# Editing a nanobody against a YkgJ family protein

The target was a YkgJ family cysteine cluster protein from Chloroflexota, possibly a single domain of it.

Target sequence: MPTPIIANYTLLPRLAAERRAEFEAMREAIEFDGALNNDALDALVESLAAPIAAAVDCTQCANCCRSLDVCLVPDDVPRLASALLIAPDDVMTRYADRARGEAQDEWAVVPEHPCPFLGGTLCTIYAHRPHACRLYPQFTPDFRYNLEDTIEGASTCPIIYNVLVALAERVEPLPYDEDEDG

Starting nanobody, numbered sequentially like the target: QVQLQESGGGLVQAGGSLRLSCAASERLSSLSYVGWFRQAPGREREFLAQIRLDSGKTYYAESVKDRTTISRDNAKNTVYLEMNNLNADDTGIYFCAAKRPPRRGLPYGKFYWGQGTQVTVSS

A model of the two together, with the target as the first chain:
């Protein structure tokens, strides 16, 4: 029987911990396997992620908005300023932390948890979300080289957890590059 | 940002050995792993070896495992690649790369490359 999709984020810390050894074994097997086709692996992961992302209603979850620093790039600032009807400098002074961002190799972060723009389980500035929020959870490019980070996200995001379970339980062969030896 | 500097490249005779160094700008214990890659002319960048810095566990590409050793010196913040019995196919630019430990909630971790060092194997 296929494993049911888990949408309840409150279960994830326990469920991810229970599967941690399995996820780490998968990472160890594929991270630097030179015979695997990198682009084809990314496409496979995207094909696994699409139905899972469709099945998990983020408007009922919002766990990433509740629990994670929001990474900012400079282009996010005017977008946020417009959404909030304030000056760009006020976005930086009210919401952003450059030092905390730089300590994480990011330009800046919004460090407040829950995110100051979260209302209930909905983003109050959804159409103007920062770049990082539009991409999260991001699986590609280079899924296998970032798998360590993806595994850490399994305790937070149901989409991440279910994608890792789907990949770990897959019986079909992974995509190998027939010309890798050439 | 993690900065990496490779050294030890140059001209080597076939059958000889190389020992490359990868000096990190921070303590090795602040990194998940350091790996070595190479890029031969006209070819894609190729994984050679990796060392996990929390455990010391090492991994090698099958094509080079019988003649390659990766090691570290924590006091010098340096990771080494030793490769023996070189041949012309070993000519290329050798890169070290490092990855920071994973962080909560960022879409991807940071994978940092050195500038590379040229190794040329003469026959």
């Amino acid at each position: 029987m296929p494993t049911p999709i888990i949408a309840n984020y409150t279960l994830l810390p326990r469920l991810a911990a229970e599967r941690r050894a399995e996820f780490e074994a998968m990472r160890e097997a594929i991270e630097f396997d030179g015979a695997l086709n990198n682009d084809a692996l990314d496409a496979l992961v995207e094909s696994l992620a699409a139905p899972i992302a469709a099945a998990v209603d983020c408007t009922q979850c919002a766990n990433c908005c509740r629990s994670l620093d929001v990474c900012l790039v400079p282009d996010d600032v005017p977008r946020l300023a417009s959404a909030l009807l304030i000056a760009p400098d006020d976005v930086m002074t009210r919401y952003a932390d450059r030092a905390r961002g730089e300590a994480q190799d990011e330009w800046a972060v919004v460090p407040e948890h829950p995110c100051p723009f979260l209302g209930g389980t909905l983003c109050t500035i959804y159409a103007h979300r920062p770049h990082a929020c539009r991409l999260y959870p991001q699986f590609t490019p280079d899924f296998r080289y970032n798998l360590e980070d993806t595994i850490e996200g399994a305790s937070t995001c149901p989409i991440i957890y279910n994608v890792l379970v789907a990949l770990a339980e897959r019986v079909e062969p992974l995509p190998y590059d027939e010309d890798e030896d050439g | 940002q993690v900065q990496l500097q490779e050294s030890g490249g140059g001209l080597v005779q076939a059958g000889g050995s190389l020992r490359l160094s990868c000096a990190a700008s921070e303590r090795l214990s602040s990194l998940s792993y350091v790996g070595w890659f190479r890029q031969a002319p006209g070819r894609e960048r190729e994984f050679l070896a990796q060392i996990r810095l929390d455990s010391g566990k090492t991994y090698y590409a099958e094509s080079v495992k019988d003649r390659t050793t990766i090691s570290r010196d924590n006091a010098k913040n340096t990771v080494y690649l030793e490769m023996n019995n070189l041949n012309a196919d070993d000519t290329g630019i050798y890169f070290c790369a490092a990855k920071r430990p994973p962080r909560r909630g960022l879409p991807y971790g940071k994978f940092y490359w050195g500038q590379g060092t040229q190794v040329t194997v003469s026959s």

All structures and binding outcomes below were computed, and none was measured.

## Trial 1

Arg52→Val in CDR2 and Pro102→Tyr in CDR3 made for a worse predicted binder than the starting design, which remained the parent. Binder Arg52 had formed a salt bridge with target Glu148, despite lying near target Arg27, and Pro102 had rested against target Glu148, Asp149 and Glu152. The variant could not be placed reliably, so lost charge and added bulk were both possible causes.

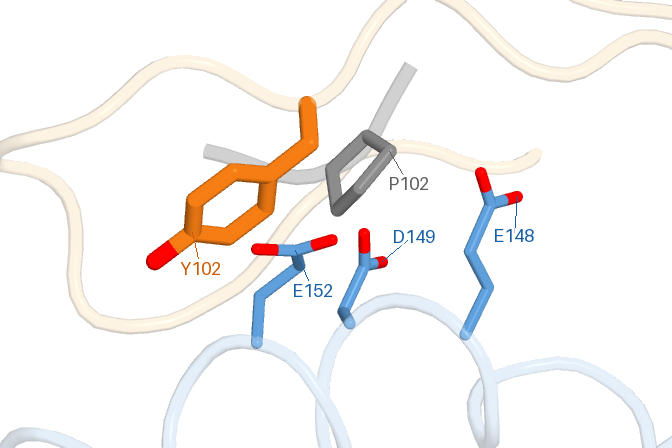
Pro102→Tyr near target Glu148, Asp149 and Glu152, with the old side chain gray, the new one orange and target residues blue. In every panel, a dashed line is a polar contact in that particular model; some don't hold up in repeat predictions, and the text doesn't count them.

## Trial 2

The CDR3 variant with Arg100→His and Gly109→Asn performed worse than the parent in prediction. Histidine, usually uncharged, still touched target Asp105 but lacked arginine's salt bridge to it. Asn109, like glycine, only grazed target Asn146 and Asp149. Binder Tyr33, Arg103 and Tyr108 also lost hydrogen bonds, and the edits were dropped.

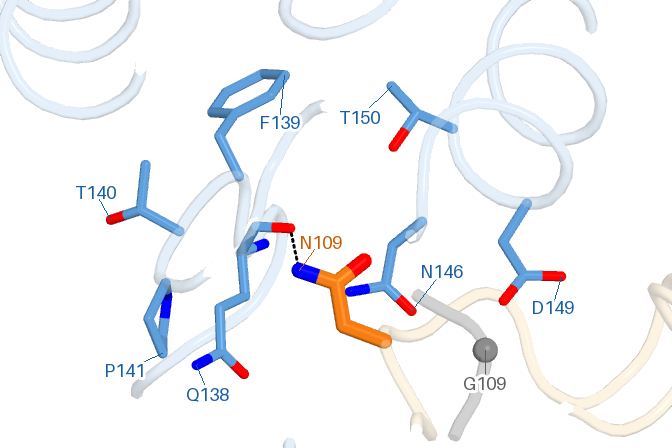
Gly109→Asn near target Asn146, Asp149 and Thr150, with the parent overlaid on the new pose.

## Trial 3

Introduced into CDR3, Lys99→Arg and Arg100→Asn severely compromised predicted affinity and were discarded. The original residues had formed salt bridges with target Asp149 and Asp105, respectively. Asparagine removed one charge, while arginine presented the other on a larger, flatter group. Without a dependable pose, their effects could not be separated.

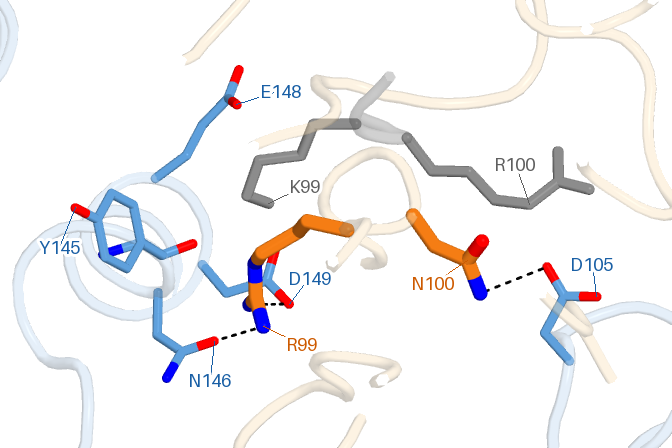
Lys99→Arg and Arg100→Asn near target Asp105 and Asp149.

## Trial 4

For Arg52→Asp and Lys57→His in CDR2, predicted binding was greatly weakened, and the parent stood. Arg52 had paired with target Glu148, and Lys57 with target Glu28. No convincing complex emerged. Removing positive charge and adding a carboxylate plausibly suited these acidic partners poorly.

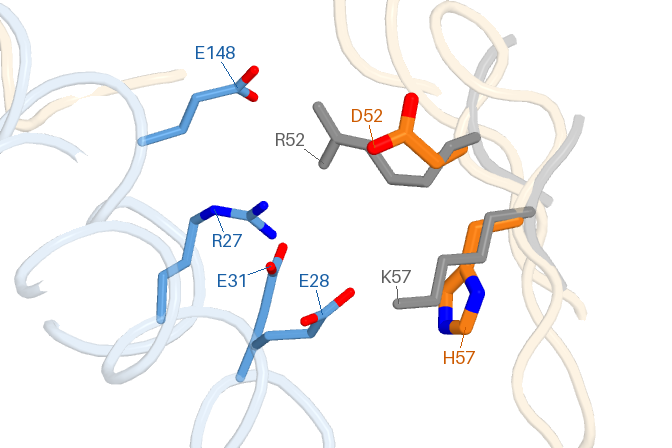
Arg52→Asp and Lys57→His on the parent's pose, near target Arg27, Glu28, Glu31 and Glu148.

## Trial 5

Pro102→Leu and Arg103→Leu in CDR3 made for a better predicted binder, which became the parent. Leu102 kept contact with target Asp149 and Glu152 but left Glu148. Leu103 still lay against target Gln104, giving up arginine's hydrogen bond to that backbone and its salt bridge with target Glu106.

The pose also shifted. Binder Tyr59 met target Phe32, Pro107 met target Tyr136, and Gly105 formed a backbone hydrogen bond with target Asp69, while Tyr108 left target Phe139. The gain may have come from this reseating more than from either leucine's own contacts.

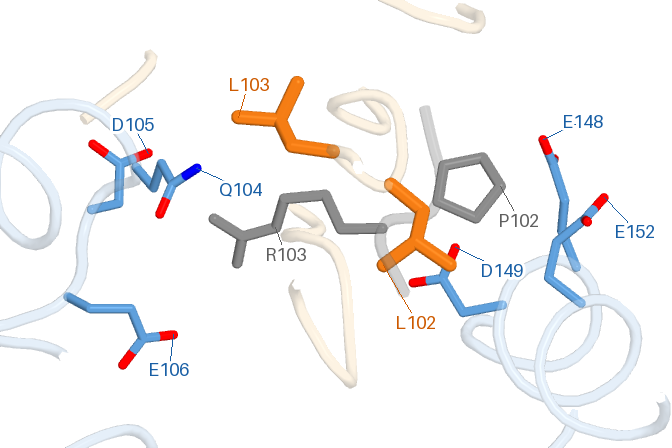
Pro102→Leu and Arg103→Leu near target Gln104, Glu106, Asp149 and Glu152.

## Trial 6

The variant with Tyr33→Ser in CDR1 and Tyr108→Ile in CDR3 was predicted to perform far worse than the parent and was set aside. Tyr33 had hydrogen-bonded to target Glu31, a reach serine would struggle to match. Tyr108 had only brushed target Asp149 in this parent. The variant had no reliable pose, and these few contacts did not explain so large a loss.

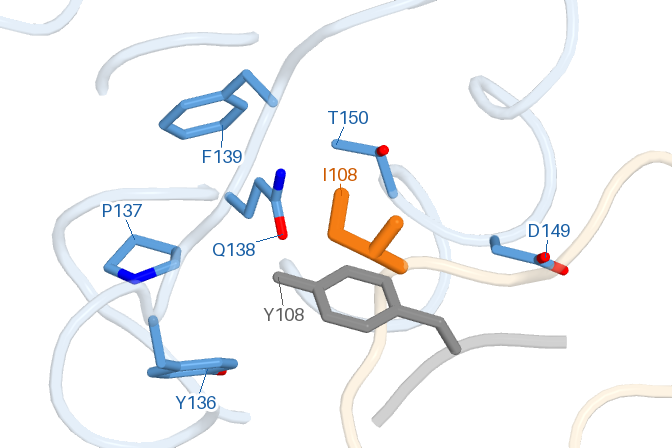
Tyr108→Ile near target Tyr136, Gln138 and Asp149.

## Trial 7

Introduced into CDR3, Gly109→Asn and Tyr112→Leu sharply reduced predicted affinity, so neither was kept. The Gly109 backbone had hydrogen-bonded to target Asp149, and Tyr112 to target Asp105. Leucine has no hydroxyl to offer, and asparagine may have crowded the loop, although no trustworthy pose was available to show it.

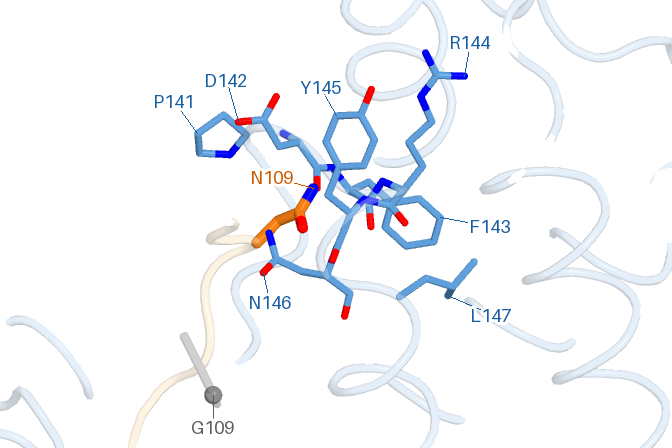
Gly109→Asn on the parent's pose, near target Tyr145 and Asn146.

## Trial 8

With Arg104→Gln and Tyr112→Glu in CDR3, predicted binding was weakened, and the parent stayed. Binder position 104 only skimmed target Arg100 with either side chain. Glu112 lost tyrosine's hydrogen bond to target Asp105 and found no stable replacement, perhaps because the carboxylates repelled. Binder Tyr33 also lost its bond to target Glu31.

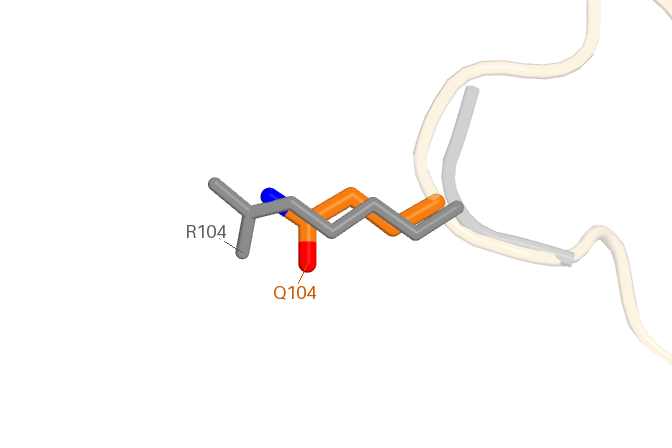
Arg104→Gln, with no target residue close enough to be drawn.

## Trial 9

Ser32→Arg in CDR1 and Arg104→Gln in CDR3 made for a far better predicted binder, and both were carried forward. Serine had scarcely reached target Glu148, whereas the long, positive Arg32 lay against it and formed salt bridges with both Glu148 and Asp149. Binder Gln104 made a backbone hydrogen bond to target Arg100, and binder Lys99 gained a bond to the backbone of target Tyr145. Bonds from binder Tyr33 and Gln50 to target Glu31 disappeared.

The new salt bridges were an attractive explanation, especially as Arg104→Gln had also appeared in the weaker variant of trial 8. Neither edit was tested alone, however.

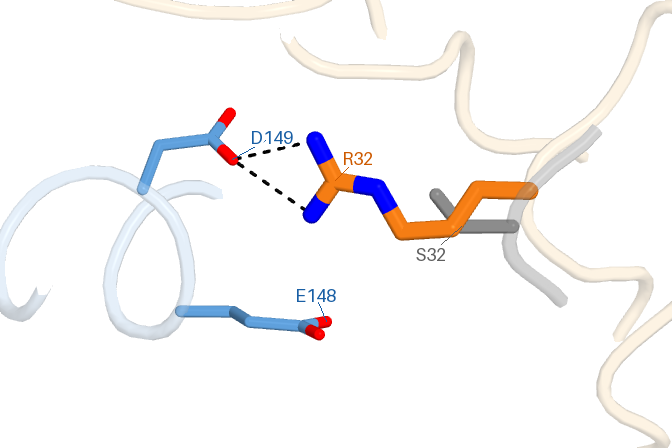
Ser32→Arg beside target Glu148 and Asp149.

## Trial 10

The variant with Lys57→Asn in CDR2 and Gly105→Ser in CDR3 performed far worse than the parent in prediction and was dropped. Position 57 had no lasting target contact before or after. Ser105 hydrogen-bonded to target Gln104 in place of glycine's backbone bond with target Asp69, and binder Leu102 left target Glu152. The loop may have settled less favorably.

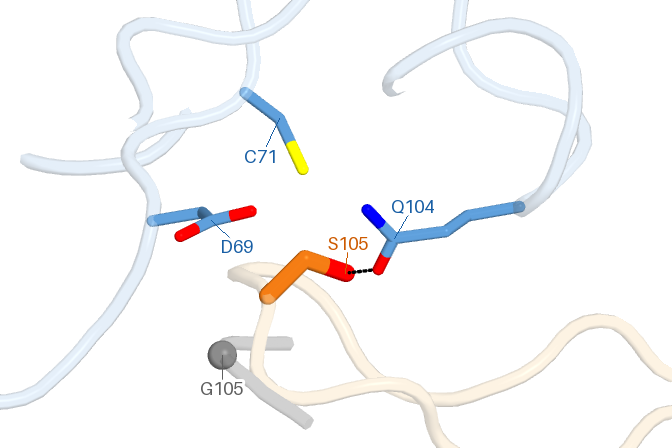
Gly105→Ser near target Asp69, Cys71 and Gln104, with the parent overlaid on the new pose.

## Trial 11

Introducing Arg52→Ile in CDR2 and Leu102→Met in CDR3 greatly compromised predicted affinity, leaving the parent in place. Isoleucine could not reproduce the salt bridge to target Glu148, and flexible methionine replaced a leucine that had rested on target Asp149 and Glu152. As with valine and aspartate at position 52, no credible pose resulted. This suggested that Arg52 mattered, though each replacement came with another edit.

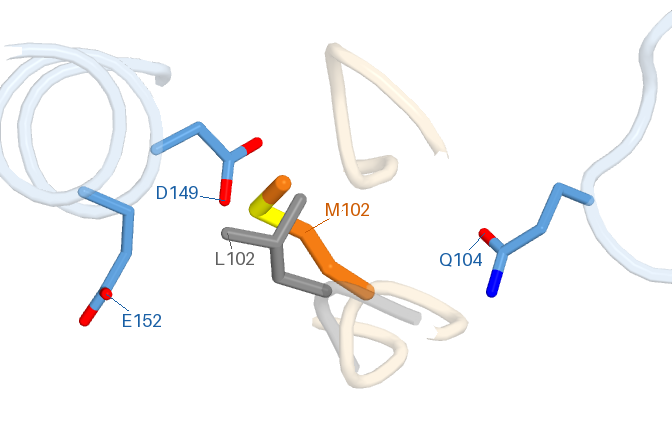
Leu102→Met near target Gln104, Asp149 and Glu152.

## Trial 12

For Ser55→Gly in CDR2 and Leu106→Phe in CDR3, predicted binding improved, and the variant became the parent. Position 55 made no persistent target contact in either form. Leu106 had touched target Gln104, while the broader phenyl ring also reached target Cys71, Arg100, Glu106 and Val109. Binder Pro101 gained a backbone hydrogen bond to target Gln104, and framework Glu46 met target Gly34, although framework Glu44 came near the like-charged target Asp39. Fuller packing by the ring was a plausible but unisolated cause.

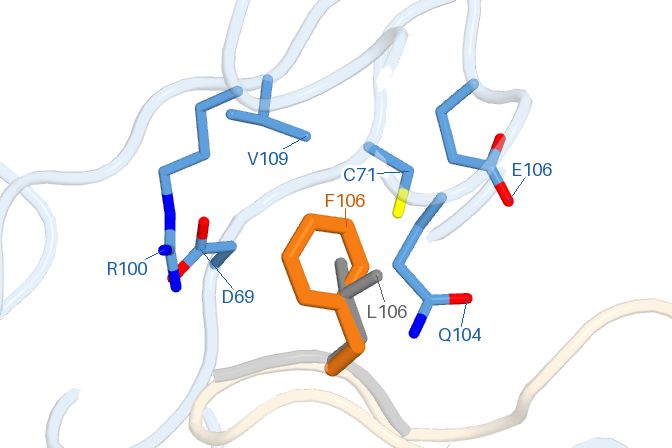
Leu106→Phe among target Cys71, Arg100, Gln104, Glu106 and Val109.

## Trial 13

Leu103→Gly and Tyr108→Phe in CDR3 made for a worse predicted binder and were not retained. Glycine gave up most of leucine's contact with target Ala103 and Gln104. Phe108 kept the packing against target Asn146, Asp149 and Thr150 but, lacking a hydroxyl, lost the hydrogen bond to the backbone of target Gln138. Backbone bonds nearby also rearranged, so either edit could have been costly.

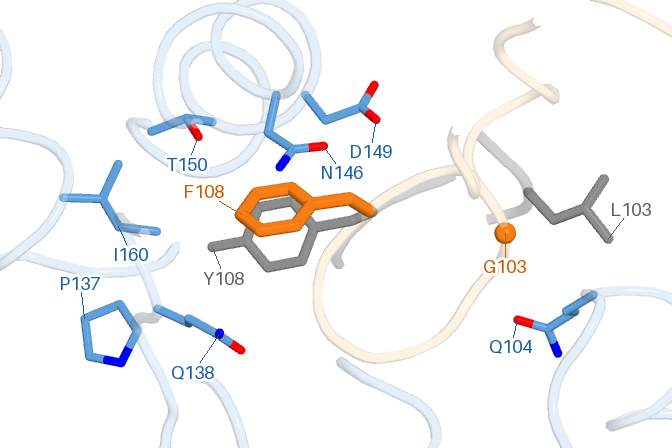
Tyr108→Phe and Leu103→Gly near target Gln104, Gln138, Asn146, Asp149 and Thr150.

## Trial 14

The CDR3 variant with Gly105→Arg and Gly109→Ala was predicted to perform about on par with the parent, which was kept. The glycines' backbone bonds to target Asp69 and Asp149, respectively, were lost. Arg105, however, lay against target Asp69 and Cys71, hydrogen-bonded to the backbone of target Gln104 and formed a salt bridge with target Glu106. These gains may have offset the losses.

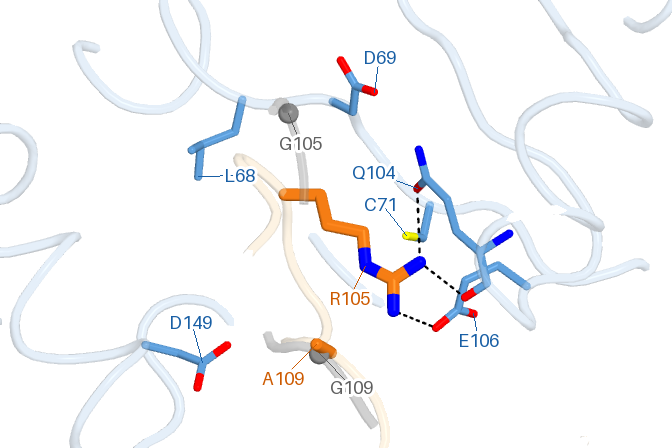
Gly105→Arg and Gly109→Ala near target Asp69, Gln104, Glu106 and Asp149, with the parent overlaid on the new pose.

## Trial 15

Introduced into CDR3, Gly105→Val and Phe111→Tyr cut predicted affinity sharply and were discarded. Either ring at position 111 rested on target Tyr145. Val105 touched target Leu68 but lost the backbone bond with target Asp69, and framework Glu44 and Glu46 lost contacts too. Like serine, valine may have disturbed the loop without the compensating salt bridge that arginine supplied.

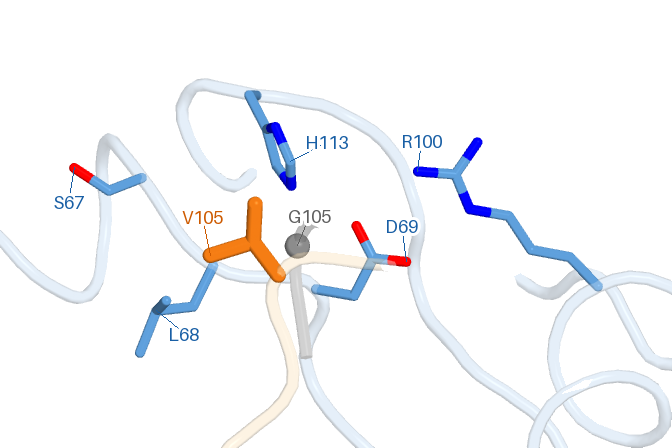
Gly105→Val near target Ser67, Leu68 and Asp69.

## Trial 16

With Lys99→Glu and Phe106→His in CDR3, predicted binding was much weakened, and the parent stood. Lys99 had hydrogen-bonded to target Tyr145 and Asn146 and paired with target Asp149, which glutamate would be expected to repel. Histidine offered a smaller, more polar ring to the patch around target Cys71 and Val109. The variant's placement was too uncertain to test either explanation.

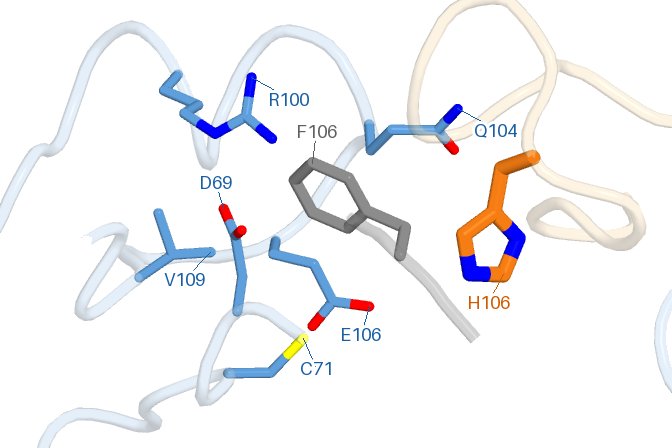
Phe106→His on the parent's pose, near target Cys71, Gln104, Glu106 and Val109.

## Trial 17

Pro107→Asn and Tyr112→Gln in CDR3 made for a worse predicted binder and were dropped. Asn107 exchanged proline's contact with target Tyr136 for packing against target Cys71 and hydrogen bonds to target Gln104 and Glu106. Gln112 lost tyrosine's packing and hydrogen bond with target Asp105, and binder Gln1 lost its backbone bond there. The new polar contacts apparently did not repay these losses.

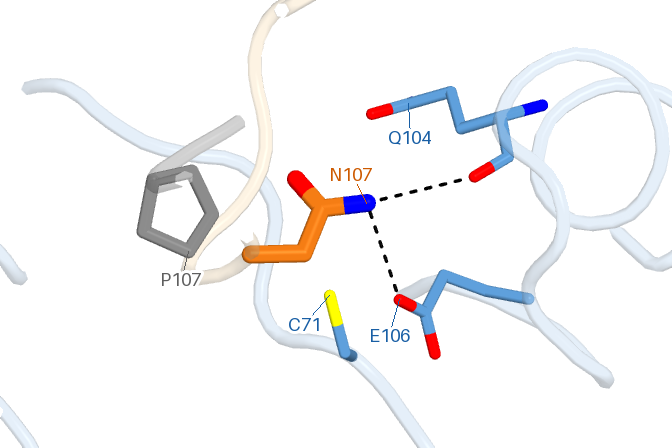
Pro107→Asn near target Cys71, Gln104 and Glu106, with the parent overlaid on the new pose.

## What the predictions favored

The best design came from trial 12 and carried Ser32→Arg, Ser55→Gly, Pro102→Leu, Arg103→Leu, Arg104→Gln and Leu106→Phe. It was predicted to bind far better than the starting nanobody, with a confidently modelled interface.

Final sequence: QVQLQESGGGLVQAGGSLRLSCAASERLSSLRYVGWFRQAPGREREFLAQIRLDGGKTYYAESVKDRTTISRDNAKNTVYLEMNNLNADDTGIYFCAAKRPLLQGFPYGKFYWGQGTQVTVSS

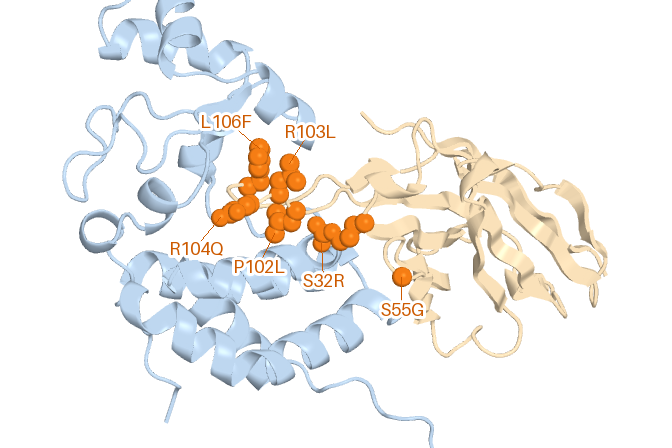
The final complex, with the target pale blue, the binder pale orange and side chains that differ from the start as orange spheres.

Because edits came in pairs, individual preferences remained inferences. The predictions favored positive side chains facing the target's acidic patches: binder Arg32, Arg52 and Lys99 at target Glu148 and Asp149, and binder Arg100 and Lys110 at target Asp105 and Glu106.

They also favored well-fitted packing, with leucines at binder positions 102 and 103 and phenylalanine at 106, near target Cys71 and Val109. Binder Phe47 and Tyr59 covered target Phe32, while Phe37, Phe111 and Trp113 met target Tyr145. Tyrosine was preferred at binder positions 108 and 112, combining packing with hydrogen bonds to target Gln138 and Asp105. Glycines at binder positions 105 and 109 supplied backbone bonds, though arginine and alanine together were tolerated there.

The changes to avoid, by these predictions, were replacing binder Arg52, Lys99, Arg100 or Tyr112, putting serine or valine at binder position 105, and facing the target's acidic patches with more negative charge.